Designing a minibinder for UPF0122 protein H8706_09945

Target, from Oscillospiraceae: MFLKNLNFGYLLDFYGKVLPDRTAQMLDLYYNEDLSLAEIADNFGITRQGVRDAIKRGEDELTKLEENLKLTEKIERLNFETEKLKKIAQDKNYTDILEISNRLSEILYL

Starting binder: MNFYEEQIEILREIKKELKELYKKAKKEESADSEEIAFLLSKGISIVINLIPIFSVLNKLKEKQ

Backbone model:
Amino acid sequence: MFLKNLNFGYLLDFYGKVLPDRTAQMLDLYYNEDLSLAEIADNFGITRQGVRDAIKRGEDELTKLEENLKLTEKIERLNFETEKLKKIAQDKNYTDILEISNRLSEILYL
Amino acid sequence: MNFYEEQIEILREIKKELKELYKKAKKEESADSEEIAFLLSKGISIVINLIPIFSVLNKLKEKQ
């Protein structure tokens, strides 16, 4: 079982734009804005159970995406390599490499 | 253009910049130029591996 704010918030950052907009918005309110099911239900004009069902479907979709594609695992490896590049460039004052590495880091943070 | 396509475009521009810097470093024959060329090749490798990730995400988005 994923921890509420640690795992699904992160998966949403990677995969959220793949999800239907309404589903992604509900997950964002739930995991990143920390709204209750009742507050989300009021926001969307539906029942609490409708919100719970939509969140569960979104969680299942995010889980399937990561199980099948493992993109967060790949991104973490590339982030590690990018940080190594930045450190050497900074220590050696390779300004052009450092600037480009910073731009790569921005993309890796989605 | 969607978010994933925008990131791919930015990554292709970065790849071009890295390749140009790599060519300059290879023309220099100092010890620093060899290290700089190596670091640039690592940067190019990062970009080459990153582009397919956004391509997969883009294809998944188009199916939604």
């Amino acid at each position: 079982m994923f921890l509420k704010n640690l795992n699904f918030g992160y998966l949403l950052d990677f995969y959220g734009k793949v999800l239907p907009d309404r589903t992604a918005q509900m997950l964002d309110l739930y995991y990143n804005e920390d709204l209750s099911l009742a507050e989300i239900a009021d926001n969307f004009g539906i029942t609490r159970q409708g919100v719970r069902d939509a969140i569960k479907r979104g969680e299942d979709e995010l889980t399937k995406l990561e199980e099948n594609l493992k993109l967060t695992e790949k991104i973490e490896r590339l982030n590690f390599e990018t940080e190594k590049l930045k450190k050497i460039a900074q220590d050696k004052n390779y300004t052009d490499i450092l600037e480009i590495s910073n731009r790569l880091s921005e993309i890796l943070y989605l | 253009m969607n978010f994933y396509e925008e990131q791919i475009e930015i990554l292709r521009e970065i790849k071009k910049e890295l390749k140009e810097l790599y060519k300059k470093a290879k023309k220099e024959e100092s010890a620093d130029s060899e290290e700089i060329a190596f670091l640039l090749s690592k940067g190019i490798s990062i970009v080459i591996n990153l582009i397919p990730i956004f391509s997969v995400l883009n294809k998944l988005k188009e199916k939604q």

The site is mostly helical, with a hydrophobic stretch that includes target L78, L85, Y94, I97, I100, L104 and I107, and a patch around K17, V18 and L71. The binder covers it with two helices. All structures and binding outcomes here come from computation, not experiment. Each design alters the working design, the best so far, and substituted positions are always the binder's.

1. Q: What follows from I to A at position 10, E to K at 17 and I to L at 36?

A: The design ties in silico. In helix 1, A10 only grazes target I107, and K17 trades a salt bridge with target R103 for contact with I100. L36 in helix 2 still meets target Y94. The bridge appears dispensable here.

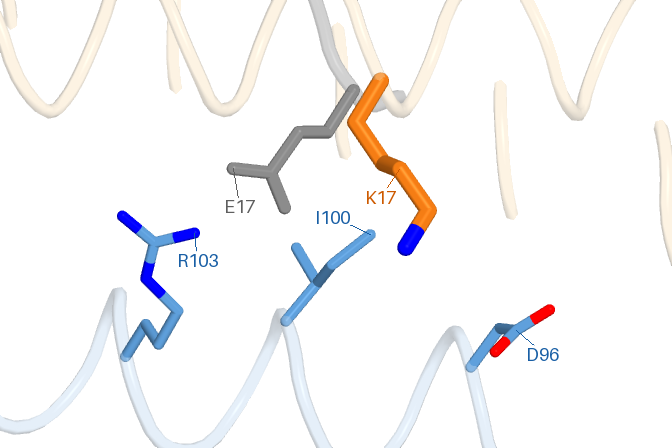
E to K at position 17 near target D96, I100 and R103, with the old side chain gray, the new orange and target residues blue. Dashes in these pictures mark polar contacts in a single prediction; the text follows the consensus of the predictions, so the two can differ.

2. Q: What about V to D at position 47 and L to V at 57?

A: This design underperforms severely in silico. No reliable complex emerges. These helix 2 residues had rested on target L104 and on Y15 and L71, respectively. Burying a charge is a likely cost, though shortening residue 57 may contribute.

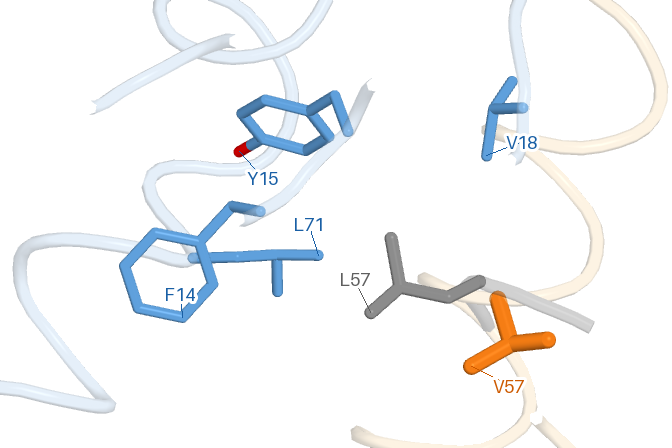
L to V at position 57, overlaid on the earlier pose, near target Y15 and L71.

3. Q: How do L to F at position 11 and I to A at 36 fare?

A: They underperform in silico. F11 in helix 1 reaches target L104 as well as I107, but A36 scarcely meets Y94, and binder F54 loses target I107. Crowding by the ring or a gap beside alanine could be responsible.

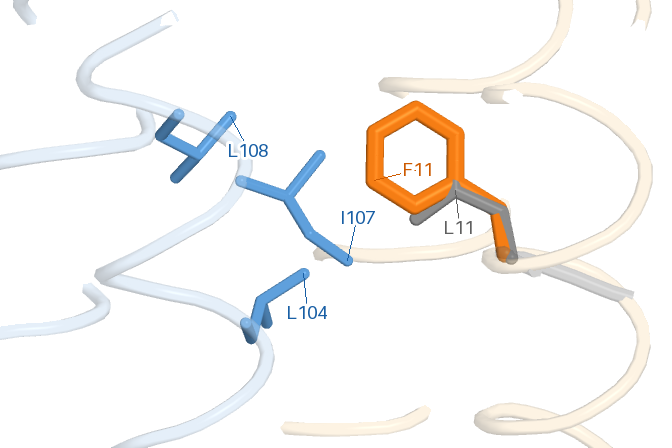
L to F at position 11, near target L104, I107 and L108.

4. Q: What comes of D to A at position 32 and I to V at 36?

A: Little changes in silico. Residue 32 in helix 2 skims target Y94 either way, and valine seems large enough to preserve the contact with that ring.

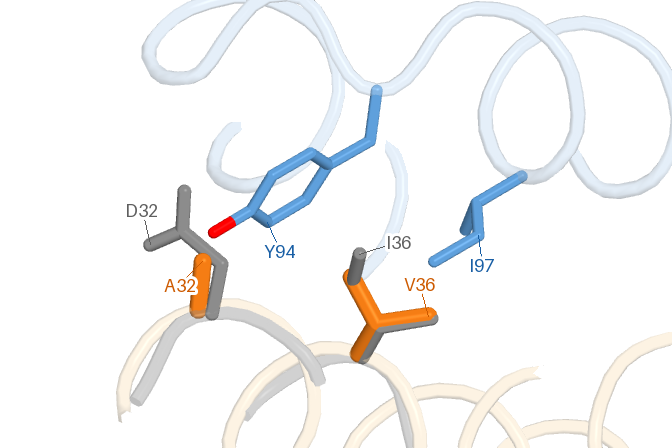
I to V at position 36 and D to A at 32, near target Y94 and I97.

5. Q: Consider L to A at position 18, V to I at 56 and Q to K at 64. What happens?

A: The result is level in silico. A18 in helix 1 nearly loses target I100, apparently at little cost. I56 in helix 2 keeps target L69, and the terminal K64 keeps V18.

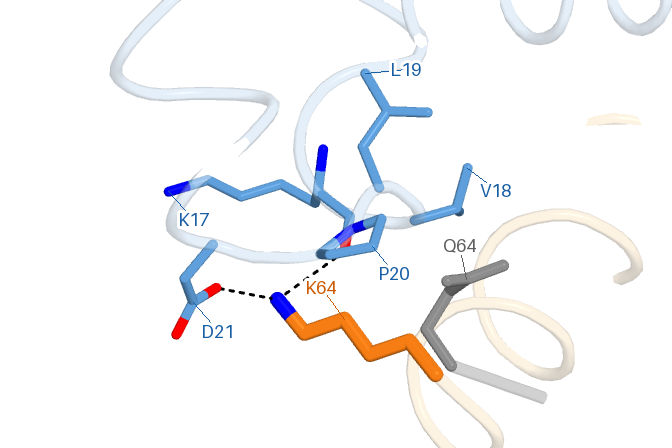
Q to K at position 64, near target K17, V18 and D21.

6. Q: What is the effect of K to E at position 42 and L to P at 60?

A: The design underperforms in silico. E42 puts a negative charge near target E81, while P60 gives up target V18 and may distort helix 2. The pose shifts, and binder E35 loses target K92 and Y94. Either substitution could be the cause.

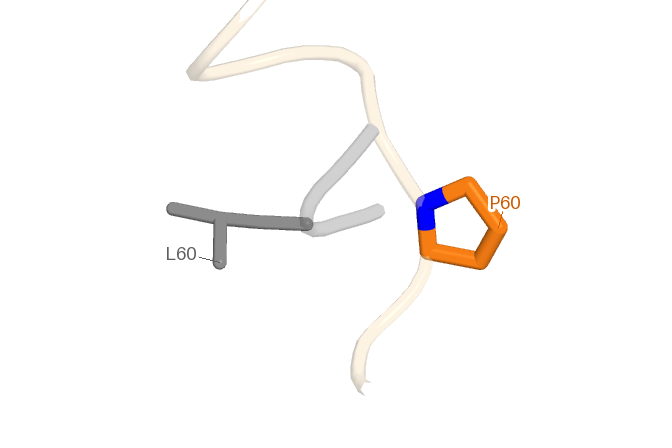
L to P at position 60, with the old binder overlaid on the new pose.

7. Q: How about F to L at position 3, L to K at 40 and L to M at 60?

A: Together they underperform in silico. L3 in helix 1 keeps target K17 but loses L110, while M60 adds L65 and L69. K40 in helix 2 brings a charge beside hydrophobic target I97, a plausible but unisolated penalty.

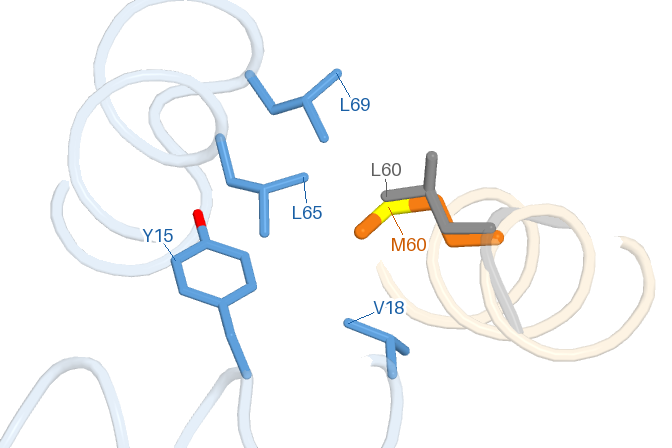
L to M at position 60, near target V18, L65 and L69.

8. Q: What do Y to A at position 4, V to I at 56 and L to M at 60 produce?

A: They produce a tie in silico. A4 in helix 1 lets go of target K17 and V18, I56 moves to L71, and M60 meets Y15 and V18. Methionine's tolerance here suggests that design 7 suffered from its other substitutions.

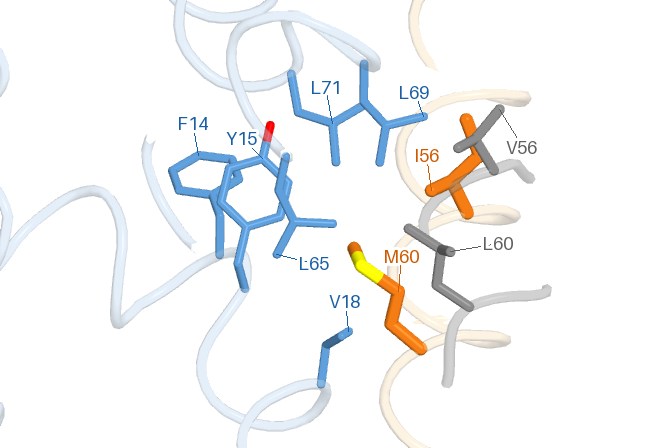
L to M at position 60 and V to I at 56, near target Y15, V18, L69 and L71.

9. Q: What happens with L to Y at position 50 and L to F at 60?

A: Performance holds steady in silico. Y50 retains target L78 and L108, and F60 swaps V18 for L65 and L69. Both helix 2 positions seem to have room for a ring.

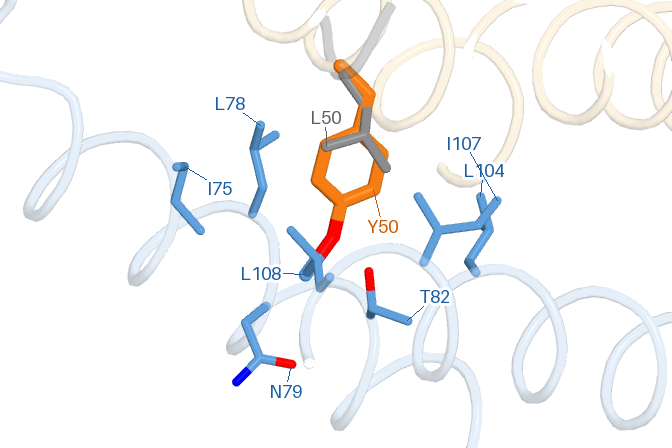
L to Y at position 50, near target L78 and L108.

10. Q: Where do I to V at position 36 and N to Q at 49 lead?

A: The design matches the working design in silico. V36 again meets target Y94. The longer Q49 in helix 2 keeps target L78 and adds a hydrogen bond to R77, without evident benefit.

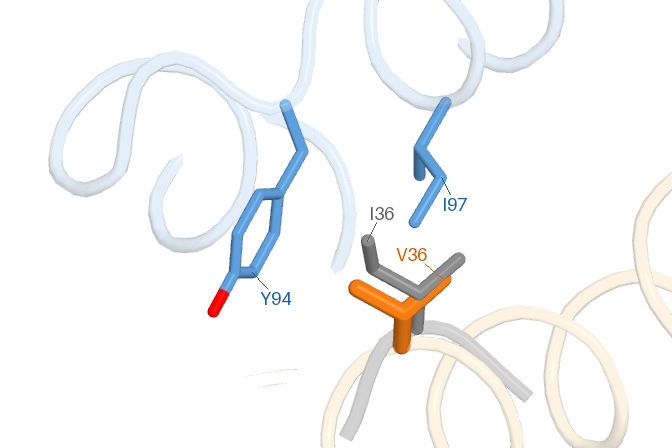
I to V at position 36, near target Y94 and I97.

11. Q: How do L to F at position 11 and F to V at 54 compare?

A: The pair underperforms in silico. F11 again spans target L104 and I107, but the small V54 in helix 2 abandons I107 and L110. Both F11 designs fall behind, although neither tests it alone.

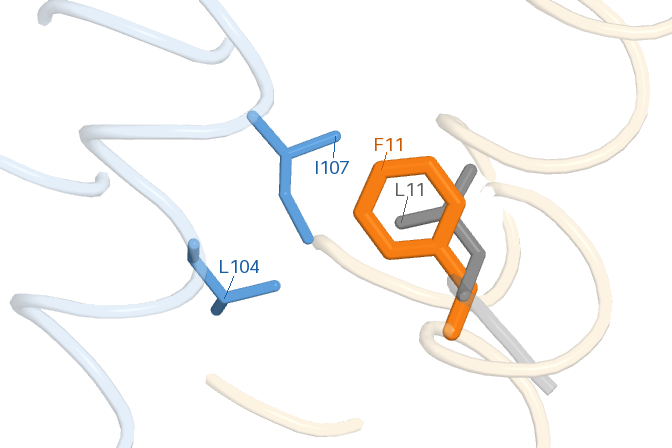
L to F at position 11, near target L104 and I107.

12. Q: What results from L to F at position 21 and I to L at 36?

A: This design underperforms in silico. F21 in helix 1 adds target I100 to D96, and L36 adds I97 to Y94, so these contacts do not explain the decline. Design 1 tolerated L36, which casts suspicion on the bulkier F21.

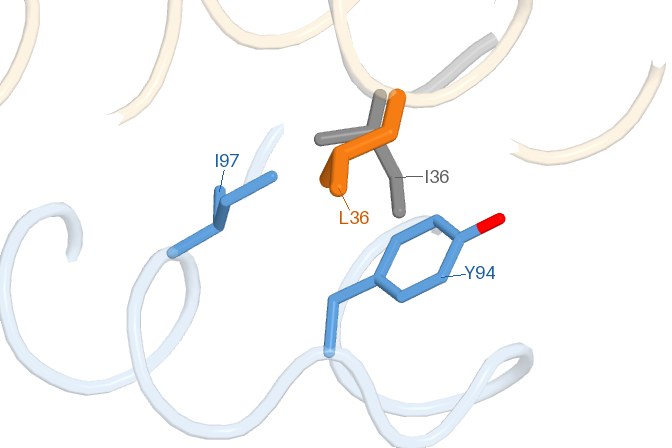
I to L at position 36, near target Y94 and I97.

13. Q: What about E to K at position 29 and V to I at 56?

A: In silico, the difference is negligible. Loop residue 29 stays clear of the target with either charge, and I56 adds L71 to its contact with target L69.

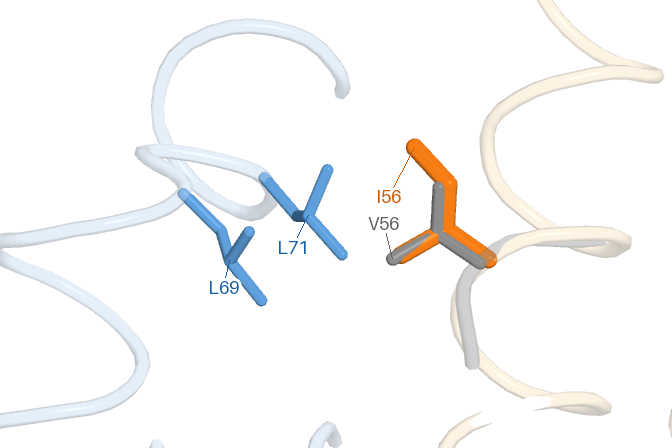
V to I at position 56, near target L69 and L71.

14. Q: What follows F to K at position 3, E to R at 35 and F to M at 54?

A: The design draws level in silico. K3 trades target K17 and L110 for a hydrogen bond to the D13 backbone. R35 in helix 2 leaves target K92 and Y94 for I88, and M54 turns to L71. Binder L39 loses much of its packing, perhaps offset by a new salt bridge from binder E13 to target R103.

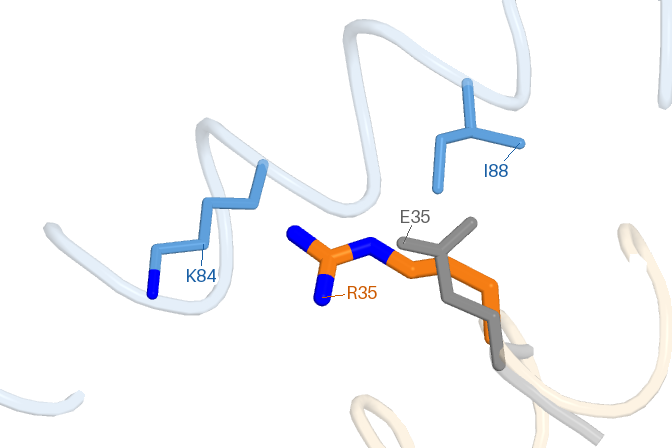
E to R at position 35 near target K84 and I88, with the old binder overlaid on the new pose.

15. Q: How do L to N at position 11, K to L at 15 and I to A at 36 fare?

A: They underperform in silico. Polar N11 only brushes target I107, and A36 loses Y94, while residue 15 in helix 1 stays off the interface. Thinner hydrophobic packing is the likely cause.

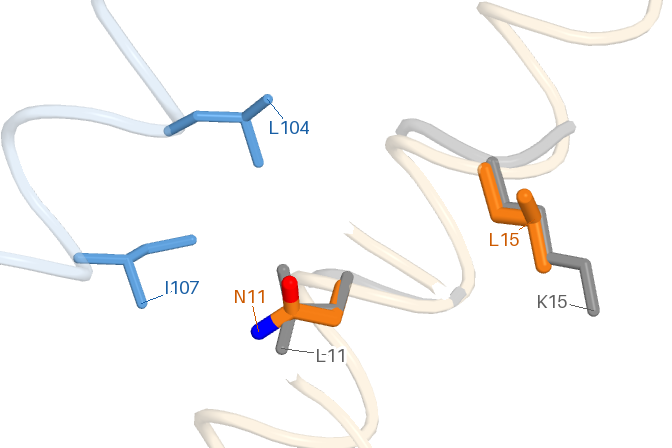
L to N at position 11 and K to L at 15, near target L104 and I107.

16. Q: What comes of L to K at position 39, L to F at 40 and Q to M at 64?

A: The design underperforms drastically in silico. Its placement becomes unreliable. L39 in helix 2 had nestled among target L85, I88, Y94 and I97, a poor setting for a charge. F40 may also crowd target I97, and the effect of M64, where glutamine met V18, is unknown.

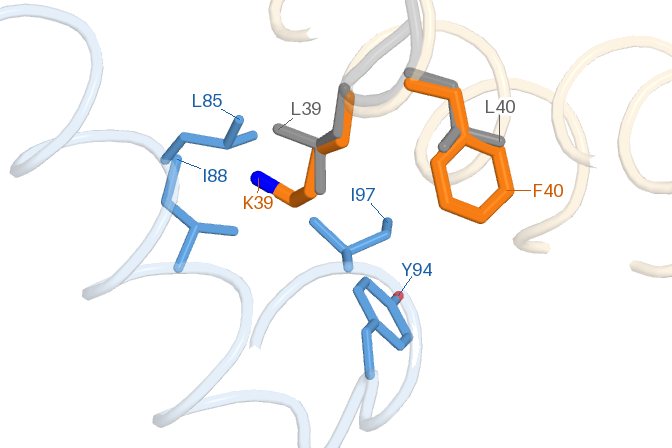
L to K at position 39 and L to F at 40, overlaid on the earlier pose, near target L85, I88, Y94 and I97.

17. Q: What is the effect of I to M at position 10 and I to E at 36?

A: The design outperforms in silico. It becomes the working design. M10 keeps target I107, and E36 adds I97 to Y94. Glutamate may pack its carbons while leaving its charge exposed, but L36 made the same contacts in design 12, so the gain is not fully explained.

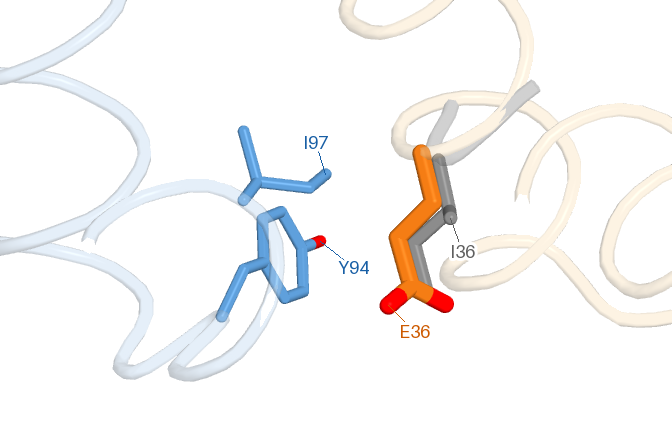
I to E at position 36, near target Y94 and I97.

18. Q: How do Q to M at position 7, K to Y at 61 and Q to K at 64 fare?

A: They outperform design 17 in silico. All are kept. M7 in helix 1 settles against target I107, which glutamine only grazed. Y61 in helix 2 rests on target K17, giving up a backbone hydrogen bond and V18. K64 keeps target V18, shifts its hydrogen bonding from that backbone to K17 and L19, and forms a salt bridge with D21. Since K64 also appeared in the level design 5, it cannot take sole credit.

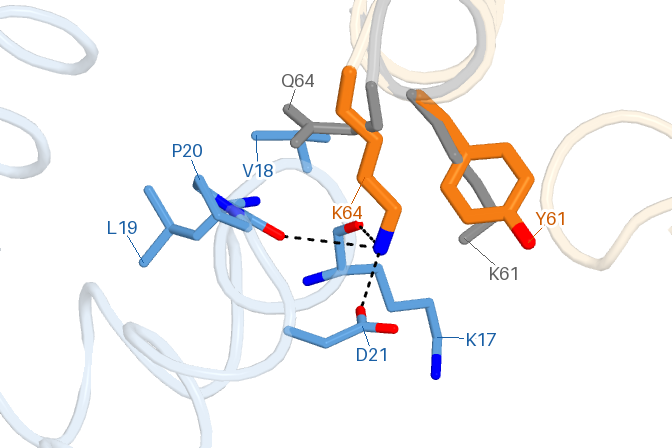
Q to K at position 64 and K to Y at 61, near target K17, V18, L19 and D21.

Design 18 is the best overall, with a confidently predicted interface and M7, M10, E36, Y61 and K64 carried forward: MNFYEEMIEMLREIKKELKELYKKAKKEESADSEEEAFLLSKGISIVINLIPIFSVLNKLYEKK

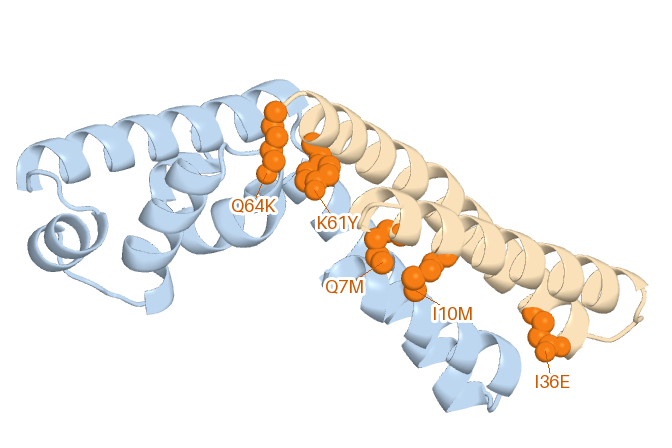
The final complex, with the target pale blue, the binder pale orange and side chains changed from the start as orange spheres.

The predictions favor a hydrophobic face on helix 2: binder L39 and L40 by target I97, V47 on L104, L50 on L78 and L108, and I53 and L57 by L71. Target I107 suits flexible nonpolar side chains, namely binder M7, M10 and L11, alongside F54. At the edges, the favored combination puts binder E36 by target Y94, Y61 on K17 and K64 by D21. Positions 50, 56 and 60 accept some larger hydrophobic residues.

Although substitutions were always tested in groups, the predictions argue most strongly against the combinations that put a charge at 39 or 47. They also discourage K40, E42, P60, A36, V54, F21, and either phenylalanine or asparagine at 11.